User: The target is the divalent-cation tolerance protein CutA from unclassified Candidatus Omnitrophota.

Target sequence: MRFVCVFTTAPQLTFARKLAGLLIEKKLAACVTLIPSVESHYFWKGKKEKSREVQLIIKTTQKQFKKIERFFKKNHPYEVPELIGLPVLSASKNYSSWILSVLSDD

Starting nanobody, numbered sequentially along the chain: EVQLVESGGGLVQAGGSLRLSCAASGSIFSSDITGWYRQAPGKQRVVVASIRSDGTPNYSNSVKGRFTISRDNAKNTVYLQMNSLKPEDTAVYYCWLTEGRYNFYWGQGTQVTVSS

Here is the predicted structure of the unmutated complex.
């Protein structure tokens, strides 16, 4: 019963939708929320840059994290994608039950 | 900055083949993932195929077994061989390239029309 929010980004909405759909179909996530317009600021090859991206927030369990990592190696459009898991401190009983029921391998 | 130019689209009968090309300019292919997406009239963009710098390909289920993506790093060019074409493959095809973990580029597109 350890829930996590997994964060990753995609370059455009079409890529984010493909990742979200596959994560749900493969039962790697209970829900994937997309924030369609975020701006990332970073250095790349010594040069300050920024990019408009889509943020994915993946609601799942801790035990799915390694599976998501393997899934990204095959399916993510970035070679070195963001992959950060944030622990969920608290979730309501009904929502927790729903997450577990959706990720069950029955 | 990377610029991408697609070519090779056209009209073809169902069951036929086309080969799309995408030339990249002003760029190096180190650590790049490149591929294709398509957009049919009135529909959302759909990722079709990708290929990593080491040549490892990935395909959507709708094209697997019919389409082959390849790259020629010496020419900075990516190809999409489209066999056994169906009317459902009718769309504008765009090549794309990611550079590292943030940078994304795409071309102007090339029209593919498959008649029955």
């Amino acid at each position: 019963m350890r829930f996590v929010c997994v964060f990753t980004t995609a370059p455009q909405l079409t890529f984010a939708r493909k990742l979200a759909g596959l994560l749900i179909e493969k039962k790697l996530a209970a829900c994937v929320t997309l924030i369609p317009s975020v701006e990332s600021h970073y250095f790349w090859k010594g040069k300050k840059e920024k990019s408009r991206e889509v943020q994915l927030i993946i609601k799942t369990t801790q035990k799915q994290f390694k599976k998501i990592e393997r899934f990204f190696k095959k399916n993510h459009p970035y070679e070195v994608p963001e992959l950060i898991g944030l622990p969920v401190l608290s979730a309501s009983k009904n929502y927790s039950s729903w997450i577990l029921s959706v990720l069950s391998d029955d | 900055e990377v610029q991408l130019v697609e070519s090779g689209g056209g009209l073809v009968q169902a069951g036929g083949s086309l080969r799309l090309s995408c030339a990249a300019s002003g760029s190096i292919f180190s650590s790049d993932i490149t591929g294709w997406y398509r957009q049919a009239p009135g529909k959302q963009r759909v990722v079709v195929a990708s290929i990593r710098s080491d040549g490892t390909p990935n395909y959507s289920n709708s094209v697997k077994g019919r389409f082959t993506i390849s790259r020629d790093n010496a020419k900075n060019t990516v190809y999409l061989q489209m066999n056994s074409l169906k009317p459902e493959d009718t769309a504008v095809y765009y090549c794309w390239l990611t550079e590292g973990r943030y940078n994304f580029y795409w071309g102007q597109g090339t029209q593919v029309t498959v008649s029955s």

Reply: All structures and binding effects here are computed predictions, with no experimental test behind them.

User: What does D32→A/T98→I/N103→T/F104→I do to the starting nanobody?

Reply: It ranks far lower, so the start remains the parent. In the parent's CDR3, T98 hydrogen-bonds to the backbone of target P77, N103 bonds to target Y42, and F104 rests against target P11, Q12 and F15. Binder D32 has no lasting contact. The variant cannot be placed reliably, and no single mutation can be blamed.

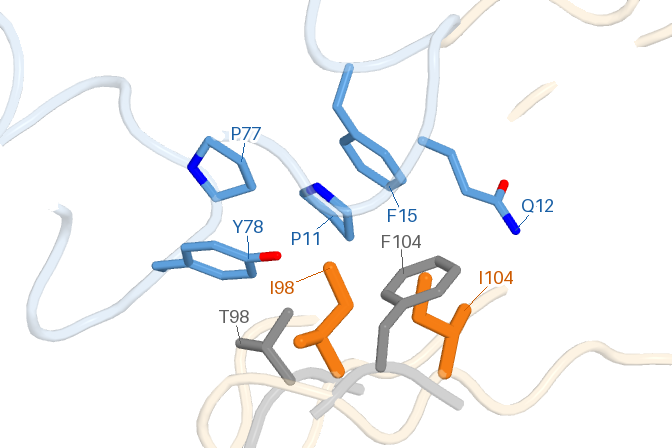
T98→I/F104→I near target P11, F15 and P77, with old side chains gray, new ones orange and target residues blue. Here and below, any dashes link polar atoms that lie close in one sampled model; the discussion ignores those that don't recur across predictions.

User: How about N58→V/T98→I/E99→L/R101→L?

Reply: Predicted binding is about unchanged, and the parent stays. Binder L101 adds the target's aromatic Y42 and W44 to the V80 contact that arginine makes. However, V58 and I98 give up hydrogen bonds to the target backbone, and L99 loses the salt bridge to target K45. Nonpolar gains may offset polar losses.

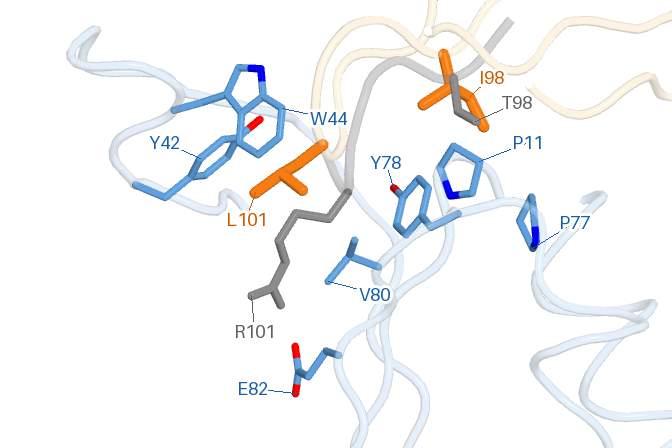
R101→L/T98→I beside target Y42, W44, P77 and V80.

User: What happens with R52→K/R101→T?

Reply: This step is predicted to strengthen binding and becomes the parent. Binder K52 keeps the hydrogen bond to the backbone of target K73, though not the salt bridge to E79. Where R101 only leans on target V80, T101 bonds to its backbone and also touches P81 and E82. A small hydroxyl side chain may suit this loop, but neither mutation is tested alone.

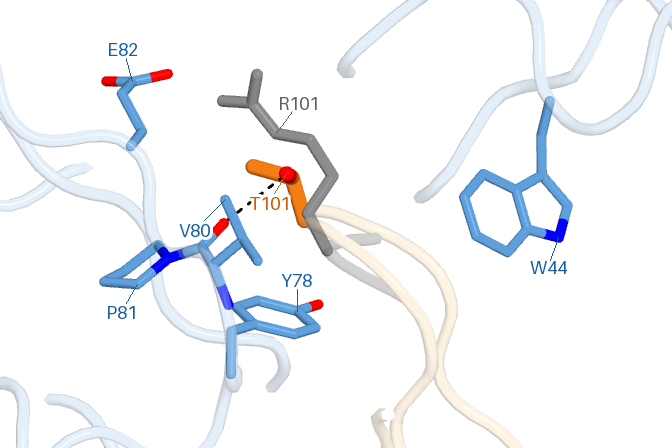
R101→T with target V80, P81 and E82.

User: And G100→A/Y102→W/N103→L/F104→L?

Reply: A much weaker binder is expected, so none of these carries forward. The parent's Y102 lies against target S40, Y42 and E53, while its N103 and F104 engage target Y42 and F15. The variant has no dependable bound arrangement, perhaps because so much of CDR3 changes shape at once.

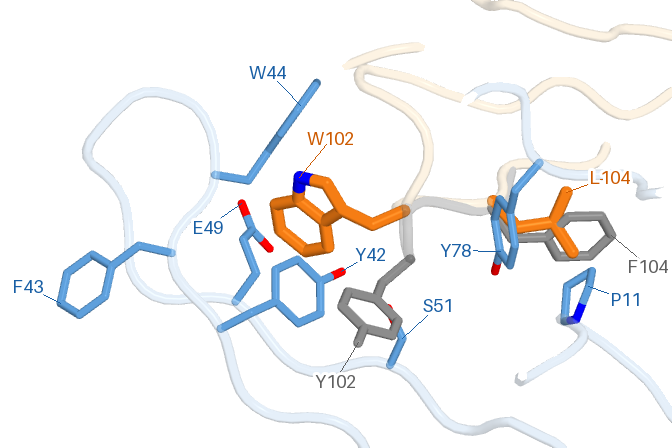
Y102→W/F104→L overlaid on the parent's pose, near target P11, Y42 and Y78.

User: Where does S31→I/N58→V/T101→L/N103→K rank?

Reply: Lower than the parent, which is kept. Binder K103 trades the hydrogen bond to target Y42 for a salt bridge with E49. Binder V58 and L101 still touch target K74 and V80 but no longer bond to their backbones, and I31 finds no steady partner. The lost bonds may outweigh the new charge pair.

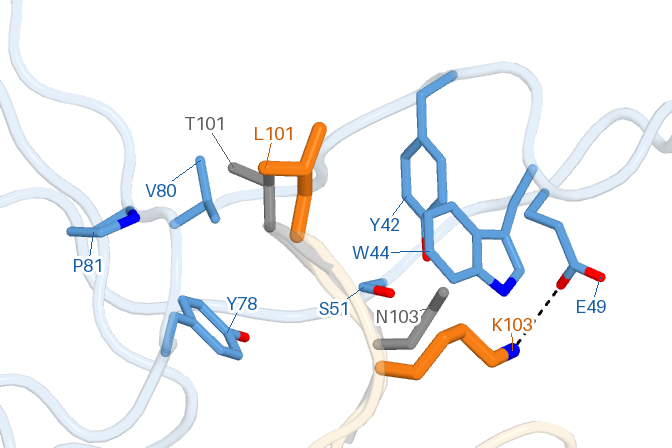
T101→L/N103→K among target Y42, W44, E49 and V80.

User: What about S31→T/N58→D/G100→S/T101→V?

Reply: It is predicted to weaken binding greatly and is dropped. Binder V101 loses the hydrogen bond to target V80, and D58 exchanges its bond to target K74 for a salt bridge with K18. Binder S100 gains backbone bonds with target E79 and V80, while position 31 stays marginal. These mixed changes do not explain so large a fall.

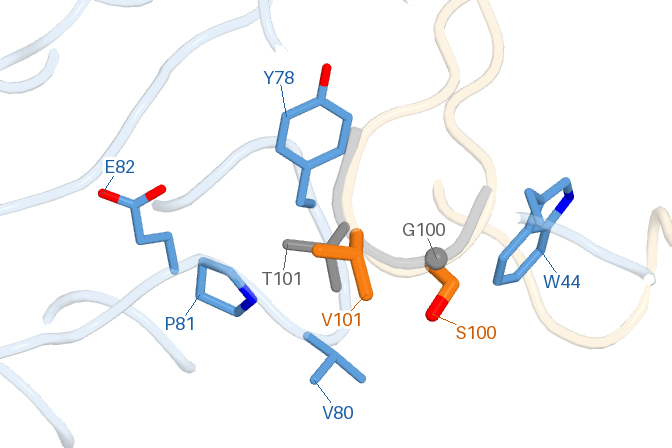
T101→V/G100→S near target W44, V80 and E82.

User: How does T98→I/Y102→K fare?

Reply: It ranks far lower, leaving the parent in place. Binder K102 forms a salt bridge with target E53 but lacks the tyrosine's hydrogen bonds, including that to E82. Binder I98 cannot bond to the backbone of target P77, and the unchanged T101 loses target V80. A looser hold on that target loop may be the cost.

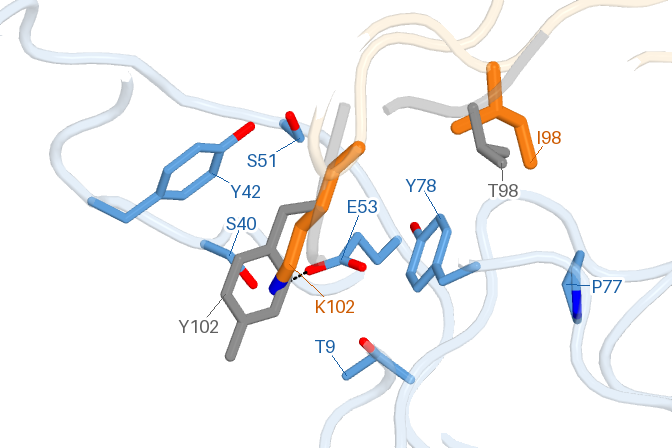
Y102→K/T98→I with target Y42, E53, P77 and Y78.

User: What follows from Y102→I/N103→S?

Reply: Much weaker binding is predicted, and the parent stands. Its Y102 and N103 both pack and hydrogen-bond with target Y42. Smaller side chains may cover that strand poorly, though the modeled complex is too uncertain to show it.

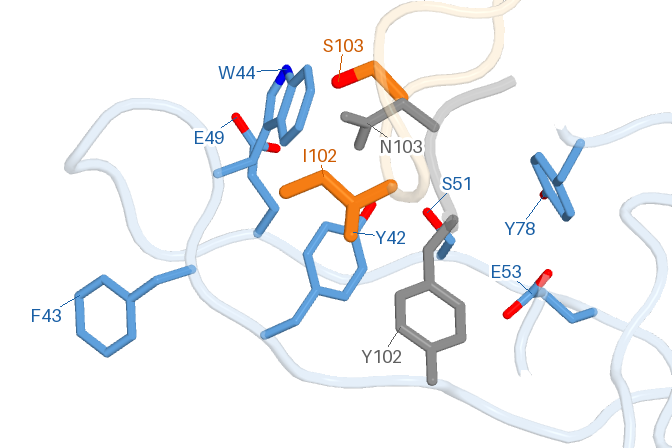
Y102→I/N103→S overlaid on the parent's pose, beside target Y42, W44 and E53.

User: And W96→M/G100→S/Y102→H/N103→I?

Reply: This ranks far below the parent and is discarded. It removes the binder's W96 ring from target F15 and replaces the residues that hydrogen-bond with target Y42. No convincing placement emerges, so the individual effects are unknown.

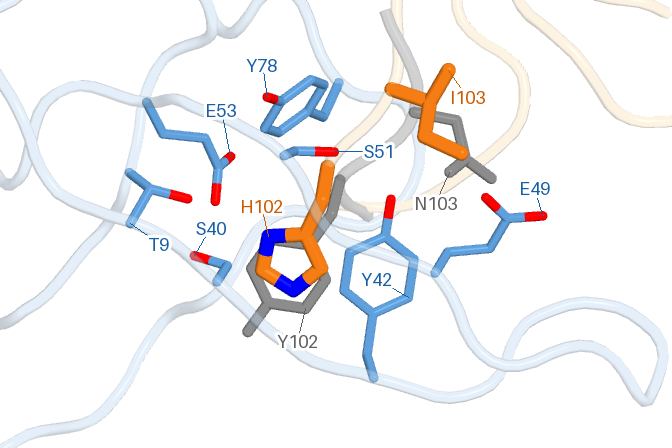
Y102→H/N103→I near target S40, Y42 and E53.

User: What does S53→R/N103→K do?

Reply: The result is expected to be a stronger binder and becomes the parent. Binder K103 retains packing against target Y42 and W44, and replaces asparagine's hydrogen bond with a salt bridge to target E49. Lysine plausibly fits because its carbon chain can lie along the rings while its charged tip reaches the acid. Binder position 53 has no stable contact before or after, but an indirect contribution remains possible. Binder N58 also gains a hydrogen bond to target K18.

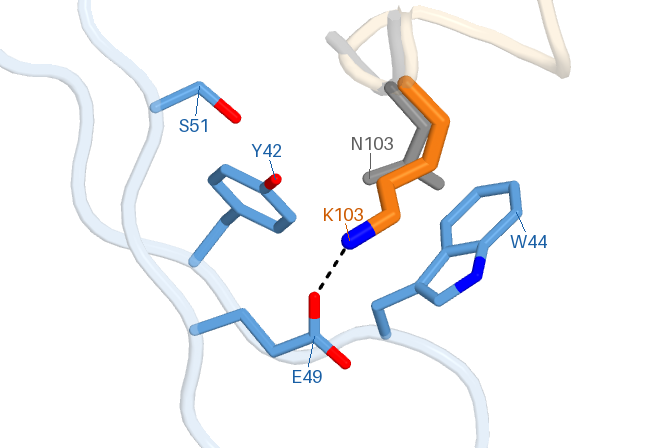
N103→K with target Y42, W44 and E49.

User: How about I33→L/Y59→T/T98→S/T101→K?

Reply: It ranks much lower, and the parent is unchanged. There, I33 sits against target Y78 and E79, T98 and T101 bond to the same loop's backbone, and Y59 has no regular partner. The mutations may spoil the fit to this loop, but there is no trustworthy complex to inspect.

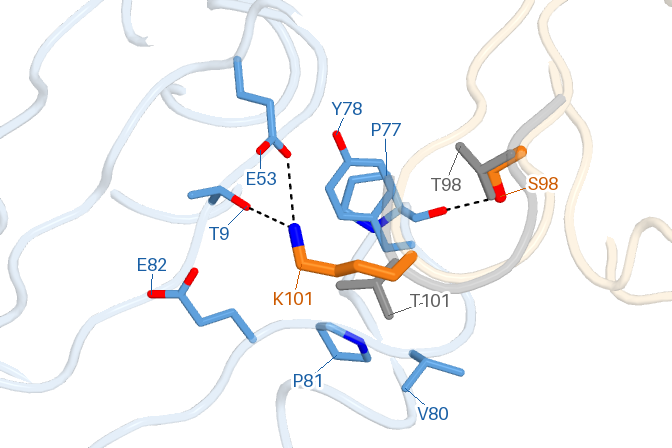
T101→K/T98→S beside target P77, Y78, V80 and E82.

User: What is the effect of S30→D/T98→I?

Reply: The pair is predicted to weaken binding sharply and is set aside. Binder S30 has no steady contact to lose, whereas T98→I removes a hydroxyl suited to bonding with the backbone of target P77. That is a possible cause, although the variant's placement is uncertain and the second step includes I98 without a net penalty.

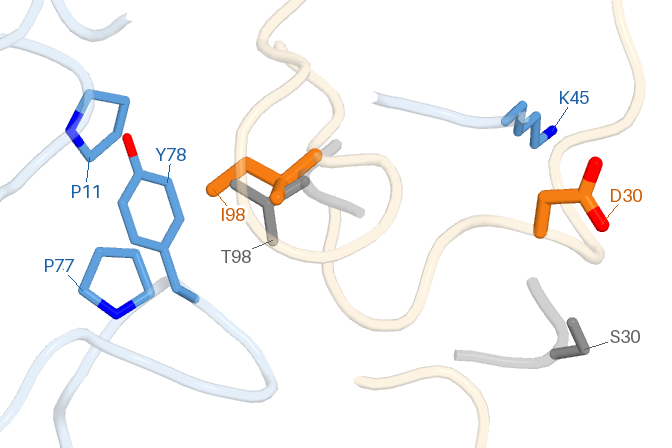
T98→I/S30→D near target K45, P77 and Y78.

User: What about T98→I/Y102→K on the present parent?

Reply: Again it ranks far lower and is not kept. Binder K102 gains a hydrogen bond to target T9 and a salt bridge with E53, but loses backbone bonds with S51 and Y78. The bond from binder position 98 to target P77 disappears, I33 loses its packing, and binder D32 sits near the like-charged target E79, which may add repulsion.

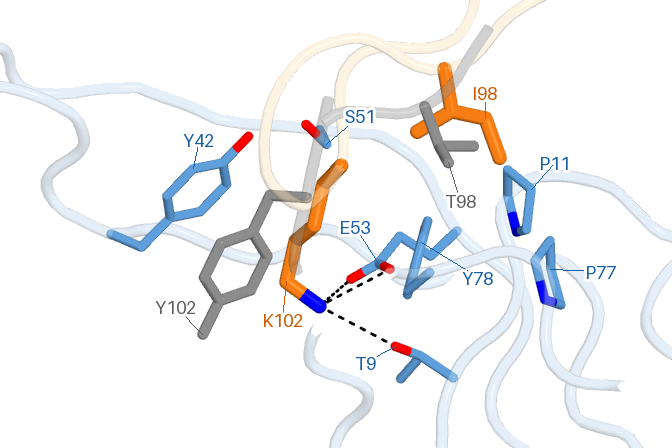
Y102→K/T98→I among target T9, E53, P77 and Y78.

User: And T101→I/K103→L?

Reply: This is expected to be a far weaker binder, so the parent stays. Both new side chains touch target W44, but the T101 hydrogen bond to target V80 and the K103 salt bridge to target E49 are gone. Binder G100 also loses its backbone bond with V80. Nonpolar contact seems a poor substitute here.

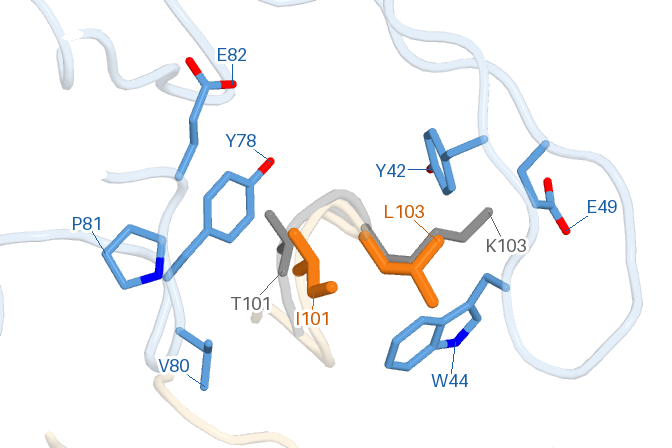
K103→L/T101→I with target W44, E49 and V80.

User: Where does N58→Y/Y102→W land?

Reply: It ranks lower and is not adopted. Binder Y58 merely rests on target K18, whereas asparagine hydrogen-bonds to K18, N75 and the backbone of K74. Binder W102 adds contact with target W44 and E53 but loses the backbone bond with S51. The added bulk apparently does not repay the lost bonds.

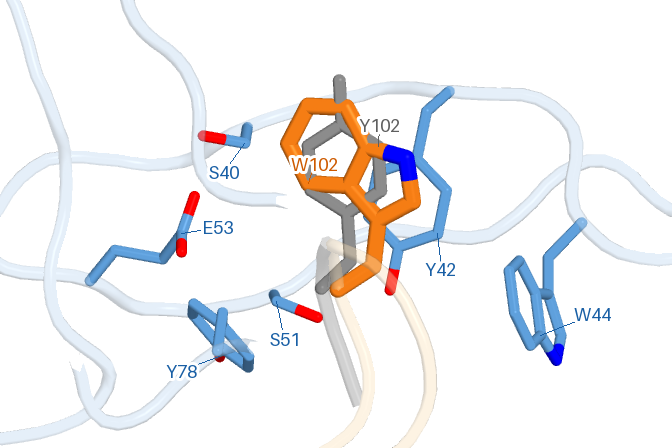
Y102→W beside target Y42, W44, S51 and E53.

User: What happens with N58→T/K103→L?

Reply: Predicted binding weakens greatly, and the parent is retained. Binder T58 only grazes target K74 and N75, losing asparagine's hydrogen bonds. Binder L103 keeps target W44 but cannot pair with E49. Both steps containing K103→L fall steeply, suggesting that the charge matters, though neither isolates it.

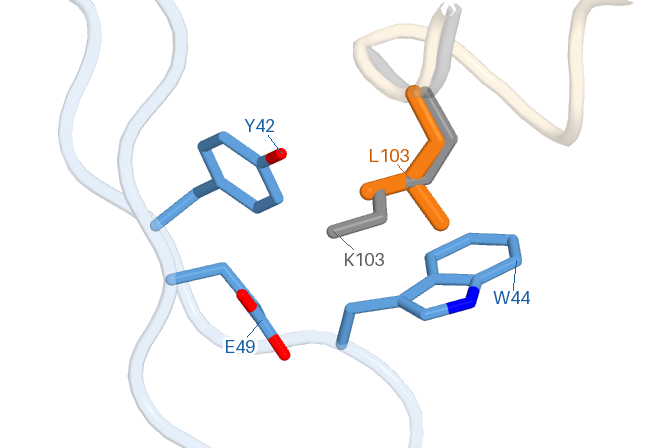
K103→L near target Y42, W44 and E49.

User: How does S30→D/E99→L/T101→P/Y102→K do?

Reply: It ranks higher and becomes the parent. Unlike serine, binder D30 engages the target, hydrogen-bonding to W44 and forming a salt bridge with K45. Binder L99 keeps contact with W44, and P101 gives up the bond to target V80 to lie against Y42 and W44. Binder K102 preserves tyrosine's packing on target S40 and Y42, bonds to T9, and pairs with the acidic E53 and E82.

S30→D and Y102→K appear earlier in much lower-ranked variants, always alongside T98→I. Keeping T98 may make the difference, or L99 and P101 may shape CDR3 to suit them; these steps cannot separate the explanations.

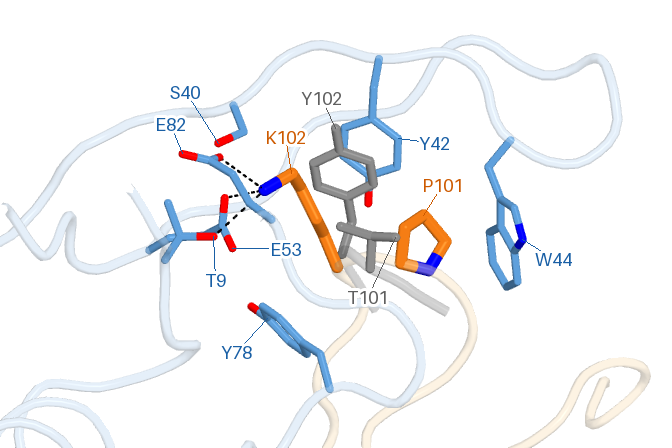
Y102→K/T101→P with target T9, Y42, W44, E53 and E82.

User: Which design is best overall?

Reply: This last parent, which ranks far higher than the start and has a confidently modeled interface. It carries S30→D/R52→K/S53→R/E99→L/R101→P/Y102→K/N103→K.

Final sequence: EVQLVESGGGLVQAGGSLRLSCAASGSIFDSDITGWYRQAPGKQRVVVASIKRDGTPNYSNSVKGRFTISRDNAKNTVYLQMNSLKPEDTAVYYCWLTLGPKKFYWGQGTQVTVSS

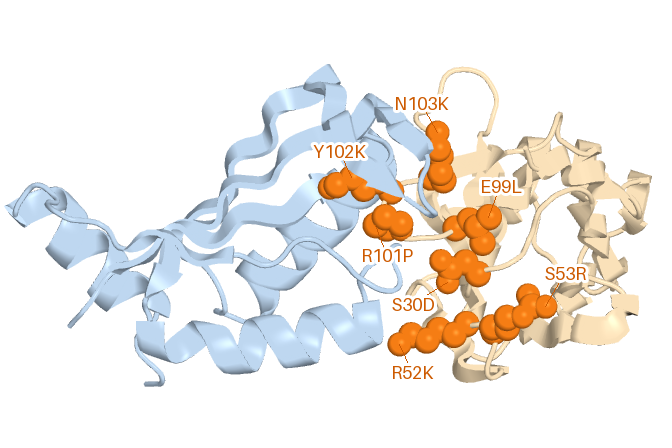
The whole final complex, with the target pale blue, the binder pale orange and side chains that differ from the start as orange spheres.

User: What does this target want from a binder?

Reply: The predictions favor an interface carried largely by CDR3, with lysines at 102 and 103 reaching target E53, E82 and E49, and nonpolar L99 and P101 against the target's aromatic patch at W44 and Y42. An acid at binder position 30 complements target K45. These residues are supported as a combination, since the same mutation can fare very differently with other partners.

The higher-ranked designs also keep small polar side chains, N58 and T98, for the backbone of target K74 and P77, and aromatic W96 and F104 around target F15. Binder I33 covers target Y78 and E79, K52 bonds to target K73, and framework Q44, R45 and V47 engage the target from Q12 to K18.

The predictions argue against trading the polar contacts at binder positions 58, 98 and 103 for hydrophobic bulk, and no variant with tryptophan, isoleucine or histidine at 102, or without G100, ranks as high as its parent.